# A helical minibinder against a Sphingomonas phage head-tail joining protein

An arginine projects from a β-strand of the target, the phage head-tail joining protein from Sphingomonas, in a site that mixes charged and hydrophobic side chains. The binder is a helical design of 65 residues. All structures and outcomes described here are model predictions, untested by experiment.

Target sequence: MTVSAGELRHRIDIVRSAKTPTGRGGFTETVATIAGNVAAKVEGLTGTEAVKEKVLRGVRVYRLTIRWRPGILTSDRISYSGDPEPLNIRSAVDLDGRRRWLVIHADTEA

Starting binder: MSPRYRRIDEGLQRLIDFFDRRTQRAKRAGDPDLALEFADLKFLAELLQRINRRRAAEEEAAANQ

Computed backbone of the complex, before any changes:
């Protein structure tokens, strides 16, 4: 797998929501930044406009590559300035096992 | 879920499982570029499965109104 640092041309934030019990049977939701201003390669995976609208129902899909790090959960989300919607993380994997790069698949489906 | 949506869901699940196995096989073989191709396909199949499940839920909700 060949990735160079010069390809990480975008900045993203990785965020996590947590529900904390209030003690009254309810929850307070908090959002924490797990990693801020992370350099990323951001690639859109949607093909033609017809596929995006008819098959994907307007859902945008991305592959993001960052430097390897532990602690990212598939329940986390990505804030990326190139898309107004949060990107929901579906997987985060080290495809060559060398702990250099982490490939994240994410989309805007709620 | 109607039989049509169930058949599509099951077909997509088989594709997801196949692409996952091929991703892992390519990783073990030291071919991360091939692993990435299968990981992309797995991701897209999973998205299609979620969309299919949403369509099924929308149809069920409409039938209950």

Each step mutates the template, meaning the best design so far. Target residues are always identified as such; all others belong to the binder.

## The second helix and its flanks

Step 1 puts valine in place of Pro32, leucine in place of Phe43 and phenylalanine in place of Leu48. Pro32 touches target Met1, Leu95 and Asp96; Phe43 lies against target Leu45, Val61, Arg90, His105 and Ala106; Leu48 grazes target Val55 and Leu56. The variant ranks lower. Val32 keeps the proline's partners, Phe48 makes fuller contact and Leu44 reaches target Val61, but Leu43 retains only target Arg90 and His105. Losing the broad ring at position 43 probably outweighs the gains.

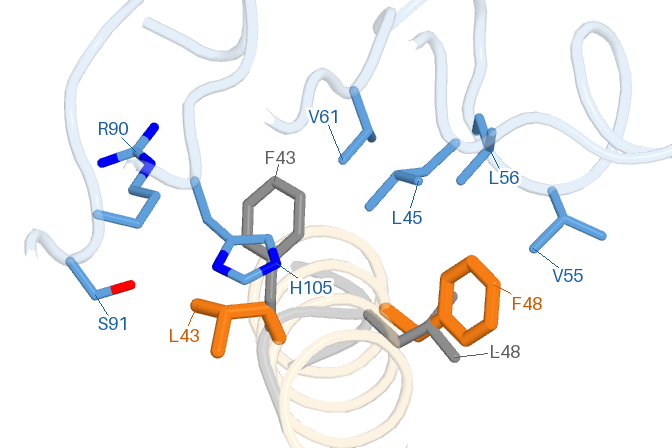
Leucine in place of Phe43 and phenylalanine in place of Leu48 near target Val55, Leu56, Arg90 and His105, with old side chains gray, new ones orange and target residues blue. Throughout, dashed lines are the polar contacts of just the one model drawn; the text counts only contacts that most of the models share.

Step 2 tries alanine in place of Asp40 and proline in place of the widely contacting Phe43. Asp40 forms a salt bridge with target Arg63 and a hydrogen bond with target His105. Predicted affinity is far lower, and no reliable binding mode emerges. Both polar links and the ring are removed, and proline may also distort the helix.

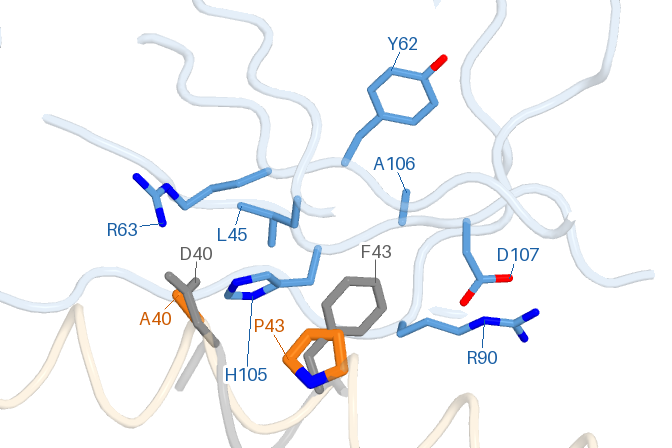
Proline in place of Phe43 and alanine in place of Asp40, overlaid on the template's pose near target Arg63 and His105.

Step 3 introduces methionine in place of Lys27, tyrosine in place of Phe38 and alanine in place of Glu59. Only Lys27, on the first helix, has a regular partner, target Leu95. The calculation favors this set, which becomes the template. Met27 touches target Val93 as well as Leu95, while Arg54 comes near the like-charged target Arg57. Methionine plausibly suits the nonpolar patch better than lysine, although its contribution is not isolated.

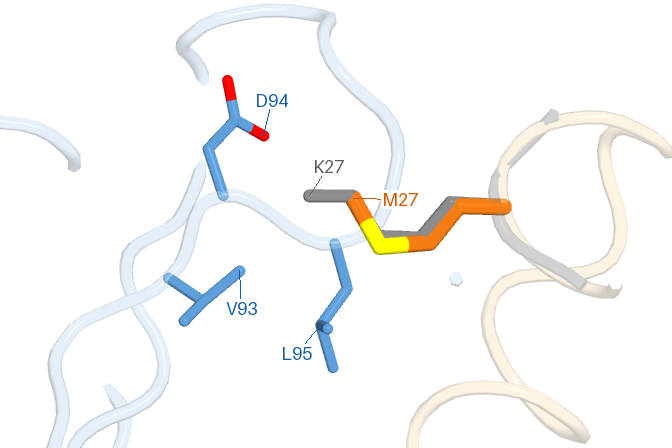
Methionine in place of Lys27, beside target Val93, Asp94 and Leu95.

Step 4 combines alanine in place of Leu36, histidine in place of Asp40 and glutamate in place of Arg50. Leu36 touches target Arg63 and Leu95, Asp40 pairs with that arginine, and Arg50 bridges target Asp107 and Glu109 while resting against target Arg90. The design ranks far lower and cannot be placed with confidence. Lost salt bridges, and an acid facing two target acids, are likely causes.

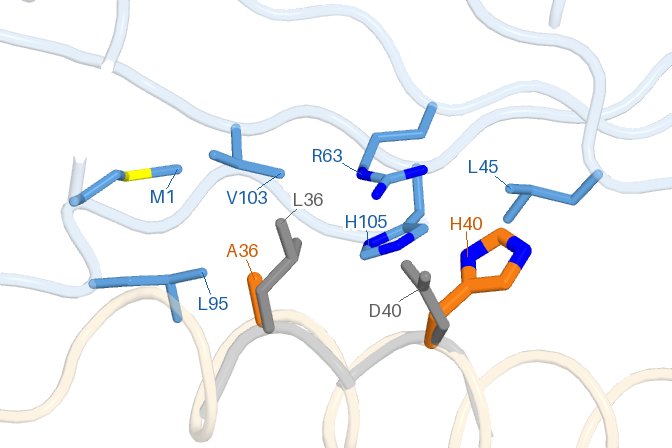
Histidine in place of Asp40 and alanine in place of Leu36, overlaid on the template's pose near target Arg63 and Leu95.

Step 5 puts glutamate in place of Arg4 and lysine in place of Leu41, neither of which consistently meets the target. Predicted affinity is higher, and both mutations are kept. The new residues also stay off the interface, though Leu44 now touches target Val61 and Arg55 leans against target Arg57. Any benefit appears to be indirect.

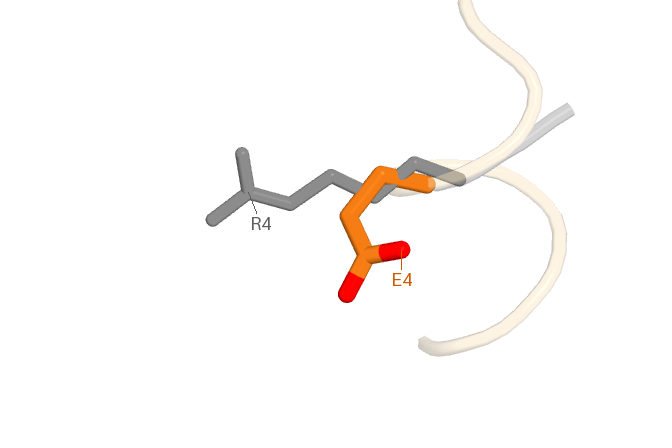
Glutamate in place of Arg4, with no target residue close enough to draw.

## The middle of the binding face

Step 6 tests alanine in place of Asp40, phenylalanine in place of Leu47 and threonine in place of Arg55. Asp40 links target Arg63 and His105, Leu47 touches target Leu56, Val59 and Glu109, and Arg55 hydrogen-bonds to the backbone of target Lys54 and Val55. The calculation strongly disfavors the variant. The binder adopts a different pose, with Ala40 against target Ala50 and neither Phe47 nor Thr55 engaged, perhaps because polar anchors are removed at two separate points.

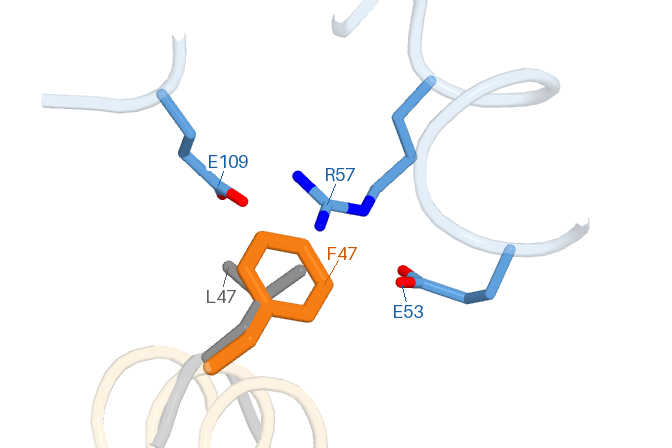
Phenylalanine in place of Leu47, with the template overlaid on the new pose and target Glu53, Arg57 and Glu109 drawn.

Step 7 brings lysine in place of Glu37, methionine in place of Leu44 and serine in place of Ala45. Of these, only Leu44 has a steady partner, target Val61. The result ranks higher and is carried forward. Met44 keeps that contact, the other two remain unengaged, and Glu58 loses its salt bridge to target Arg57. The contacts do not explain the gain.

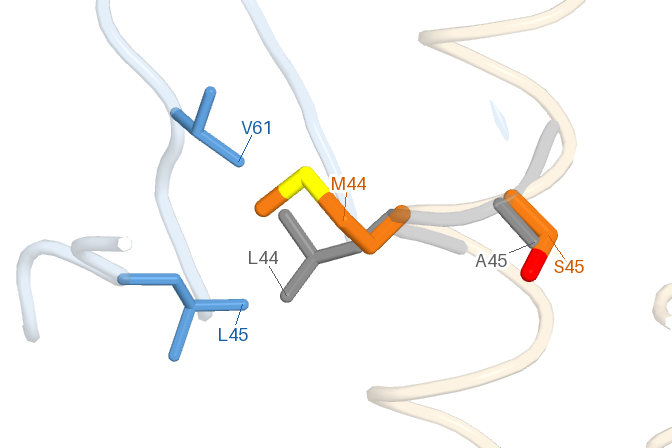
Methionine in place of Leu44 and serine in place of Ala45, with target Leu45 and Val61.

Step 8 places glycine in place of Met44, isoleucine in place of Leu47 and glutamate in place of Arg55. The old residues meet, respectively, target Val61; target Leu56, Val59 and Glu109; and target Lys54, Val55 and Arg57. Predicted affinity is much lower. Gly44 and Glu55 disengage, Ile47 shifts to target Val61, and Pro32 loses target Leu95. Reduced packing and lost hydrogen bonds probably contribute, and glycine may loosen the helix.

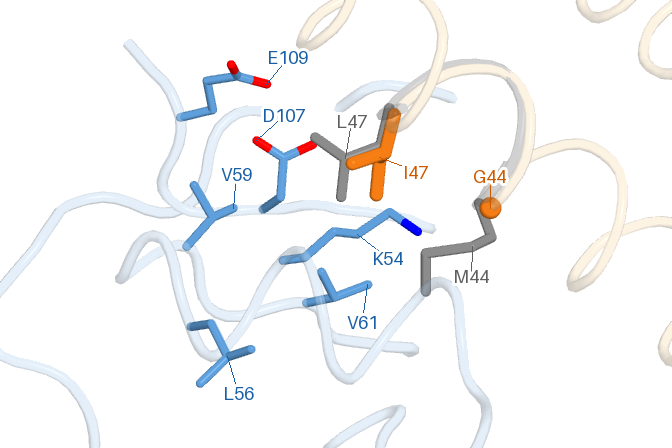
Isoleucine in place of Leu47 and glycine in place of Met44, near target Leu56, Val59 and Val61.

Step 9 uses valine in place of Asp33, tryptophan in place of Phe43 and glutamate in place of Arg50. Asp33 only brushes target Met1, whereas Phe43 covers the patch around target His105 and Arg50 pairs with target Asp107 and Glu109. This combination ranks far lower, with no dependable pose. The larger ring may not fit, but the charge reversal alone could be responsible.

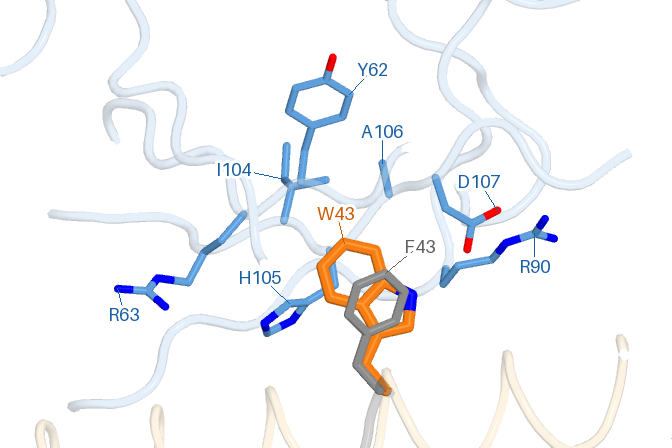
Tryptophan in place of Phe43, overlaid on the template's pose near target Arg90, His105 and Asp107.

## Around target Leu56 and Glu109

Step 10 has leucine in place of Met44, tyrosine in place of Leu47 and glutamine in place of Arg50. Met44 touches target Val61, Leu47 sits by target Leu56 and Val59, and Arg50 bridges the target's acidic pair. The set is heavily disfavored by the calculation, and its placement is uncertain. Earlier templates accommodate Leu44, so the bulky tyrosine or the lost charge is the likelier cause.

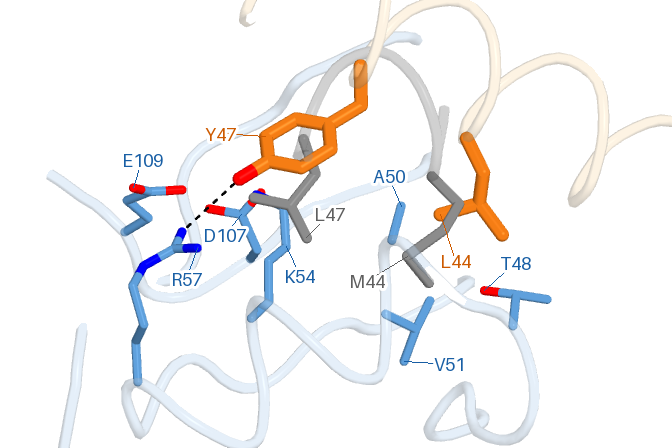
Tyrosine in place of Leu47 and leucine in place of Met44, with target Lys54, Asp107 and Glu109.

Step 11 introduces glutamine in place of Leu47, isoleucine in place of Arg50 and glutamine in place of Arg54. All three old residues contact target Glu109, the arginines through salt bridges. Predicted affinity is far lower, and no convincing complex is found. The target's acids presumably lack compensating charges, while glutamine is a poor match for leucine's nonpolar neighbors.

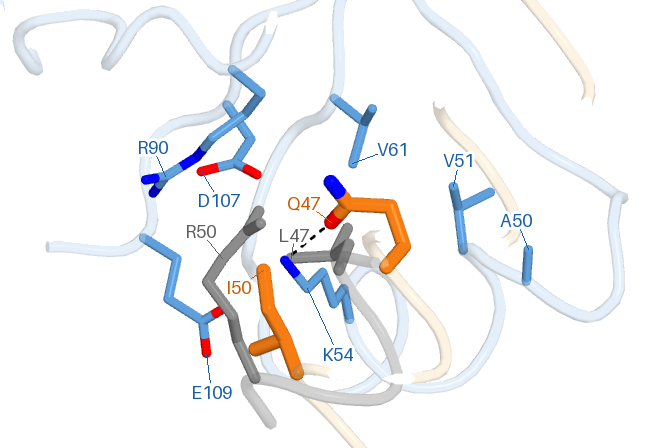
Glutamine in place of Leu47 and isoleucine in place of Arg50, with target Val61, Asp107 and Glu109.

Step 12 tries glycine in place of Leu48, phenylalanine in place of Ile51 and tyrosine in place of Arg54. Their partners are target Val55, Leu56 and Glu109, respectively. The variant ranks much lower and lacks a well-defined pose. A more flexible helix, crowding by the rings and the missing salt bridge could each contribute.

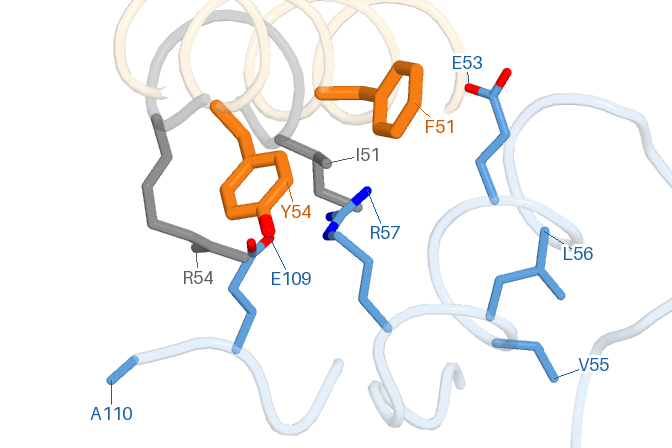
Phenylalanine in place of Ile51 and tyrosine in place of Arg54, with target Val55, Leu56 and Glu109.

## Around target Arg63 and His105

Step 13 combines methionine in place of Leu36, phenylalanine in place of Ala39 and glycine in place of Asp40. Leu36 and Asp40 both lie against target Arg63, and Ala39 skims target His105. The calculation strongly disfavors the design and leaves its position unresolved. Glycine cannot replace the carboxylate's bonds, and a ring at position 39 may crowd the target histidine.

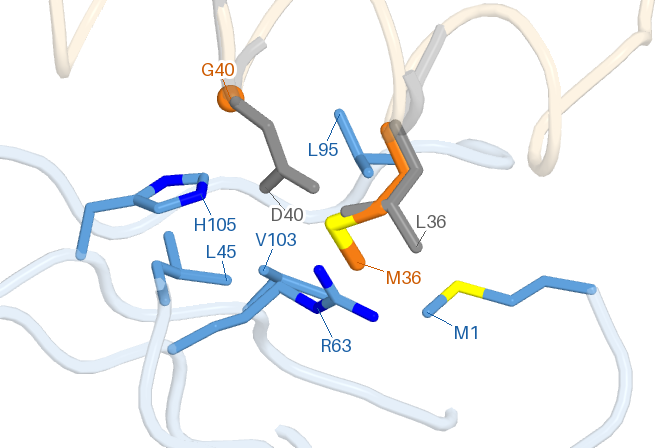
Methionine in place of Leu36 and glycine in place of Asp40, overlaid on the template's pose near target Arg63 and His105.

Step 14 puts asparagine in place of Leu47, methionine in place of Ile51 and glutamine in place of Arg54. Leu47 and Ile51 share target Leu56, while Arg54 pairs with target Glu109. Predicted affinity is much lower, with no trustworthy arrangement of the chains. As in step 11, a polar residue at position 47 and a lost salt bridge are plausible reasons.

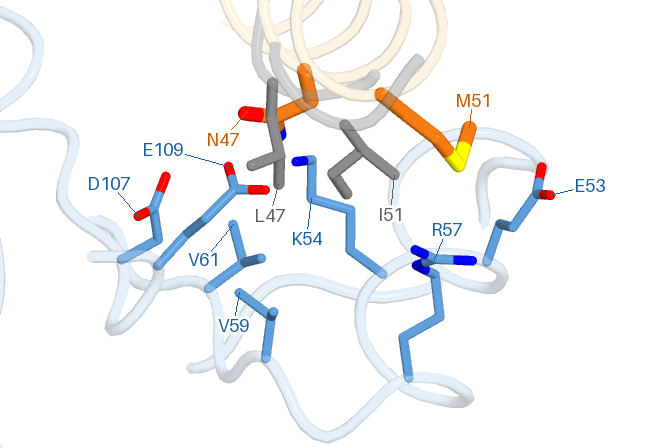
Asparagine in place of Leu47 and methionine in place of Ile51, with target Val59, Val61 and Glu109.

Step 15 tests glutamate in place of Asp40, phenylalanine in place of Met44 and histidine in place of Arg50. Asp40 holds target Arg63 and His105, Met44 touches target Val61, and Arg50 bridges target Asp107 and Glu109. The design ranks far lower. Glu40 keeps the salt bridge but not the hydrogen bond, Phe44 adds target Lys52 and Leu56, and Ile51 moves from target Leu56 to Glu109. His50 touches target Glu109 and bonds to the backbone of target Ala110. These and other new contacts apparently cannot replace the arginine's salt bridges.

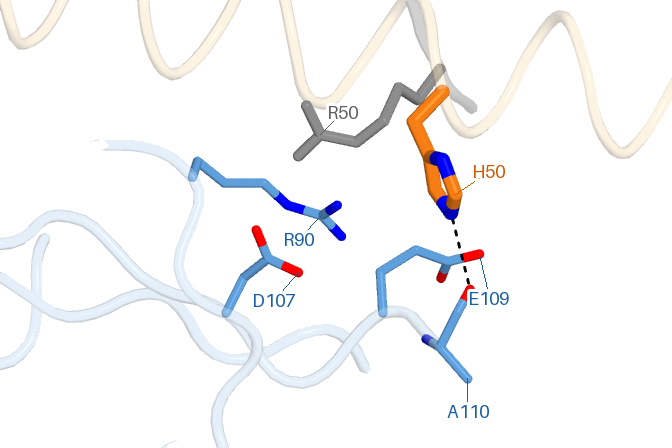
Histidine in place of Arg50, near target Arg90, Asp107, Glu109 and Ala110.

Step 16 brings serine in place of Asp40, serine in place of Phe43 and phenylalanine in place of Arg50. Together the old residues span target Arg63, His105, Arg90 and the acidic pair. The calculation disfavors this variant by a wide margin and yields no credible pose, probably because central packing and the salt bridges on either side disappear together.

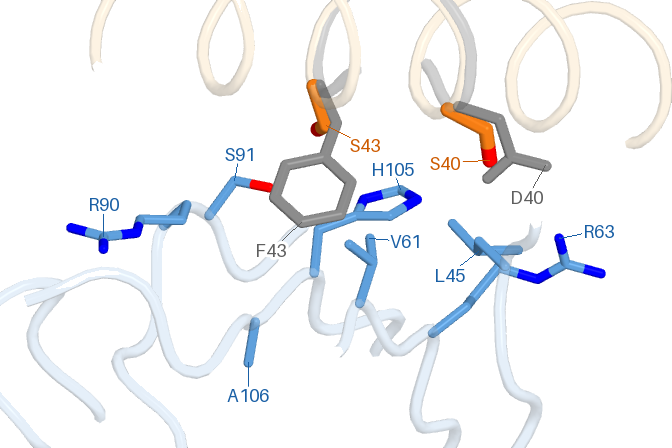
Serine in place of both Phe43 and Asp40, overlaid on the template's pose near target Arg63, Arg90 and His105.

Step 17 introduces asparagine in place of Ser2, alanine in place of Gly11 and glutamate in place of Asp40. Only Asp40 engages the target, at its Arg63 and His105. Predicted affinity is about the same, and the template stays. Glu40 preserves both polar links; Leu36 loses target Arg63, Arg50 adds packing against target Glu109, and Glu58 regains target Arg57. Either acid seems acceptable here, which suggests that the other mutations drive the loss in step 15.

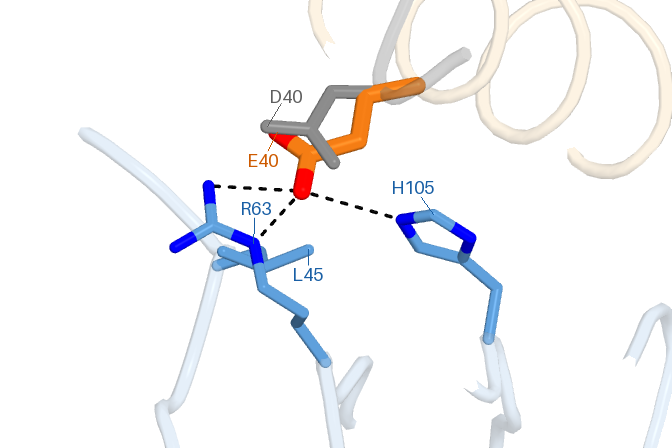
Glutamate in place of Asp40, beside target Leu45, Arg63 and His105.

## The whole interface

The best design carries the mutations of steps 3, 5 and 7: Glu4, Met27, Lys37, Tyr38, Lys41, Met44, Ser45 and Ala59. It ranks far higher than the starting binder, and its interface is predicted with confidence.

Final binder: MSPEYRRIDEGLQRLIDFFDRRTQRAMRAGDPDLALKYADKKFMSELLQRINRRRAAEAEAAANQ

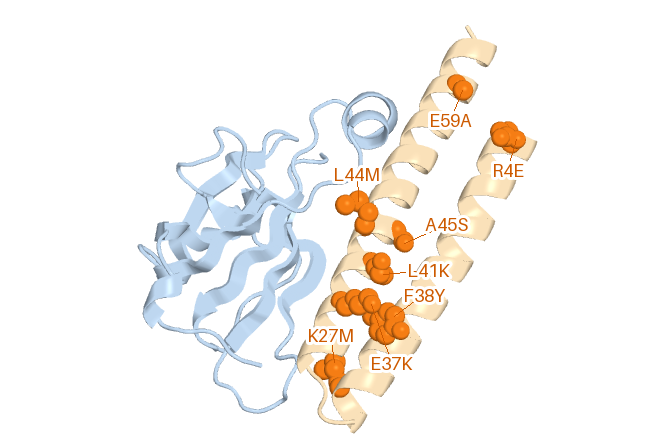
The final complex, with the target pale blue, the binder pale orange and side chains that differ from the start as orange spheres.

The predictions favor a helix with a hydrophobic center flanked by complementary charges, although grouped mutations make each position's role an inference. They prefer an acid at position 40 for target Arg63 and His105, phenylalanine at 43 across the target's strands, leucine at 47 against target Leu56 and Val59, and arginines at 50 and 54 for the target's acidic patch of Asp107 and Glu109. Met27, Pro32 and Leu36 surround target Leu95; Met44, Leu48 and Ile51 cover target Val61, Val55 and Leu56; and Arg55 bonds to the target backbone.

The calculation disfavors combinations that remove those charges, replace Phe43 or Leu47, or put glycine or proline within the binding helix. Every predicted gain leaves the central residues intact and changes the rim or positions away from the target.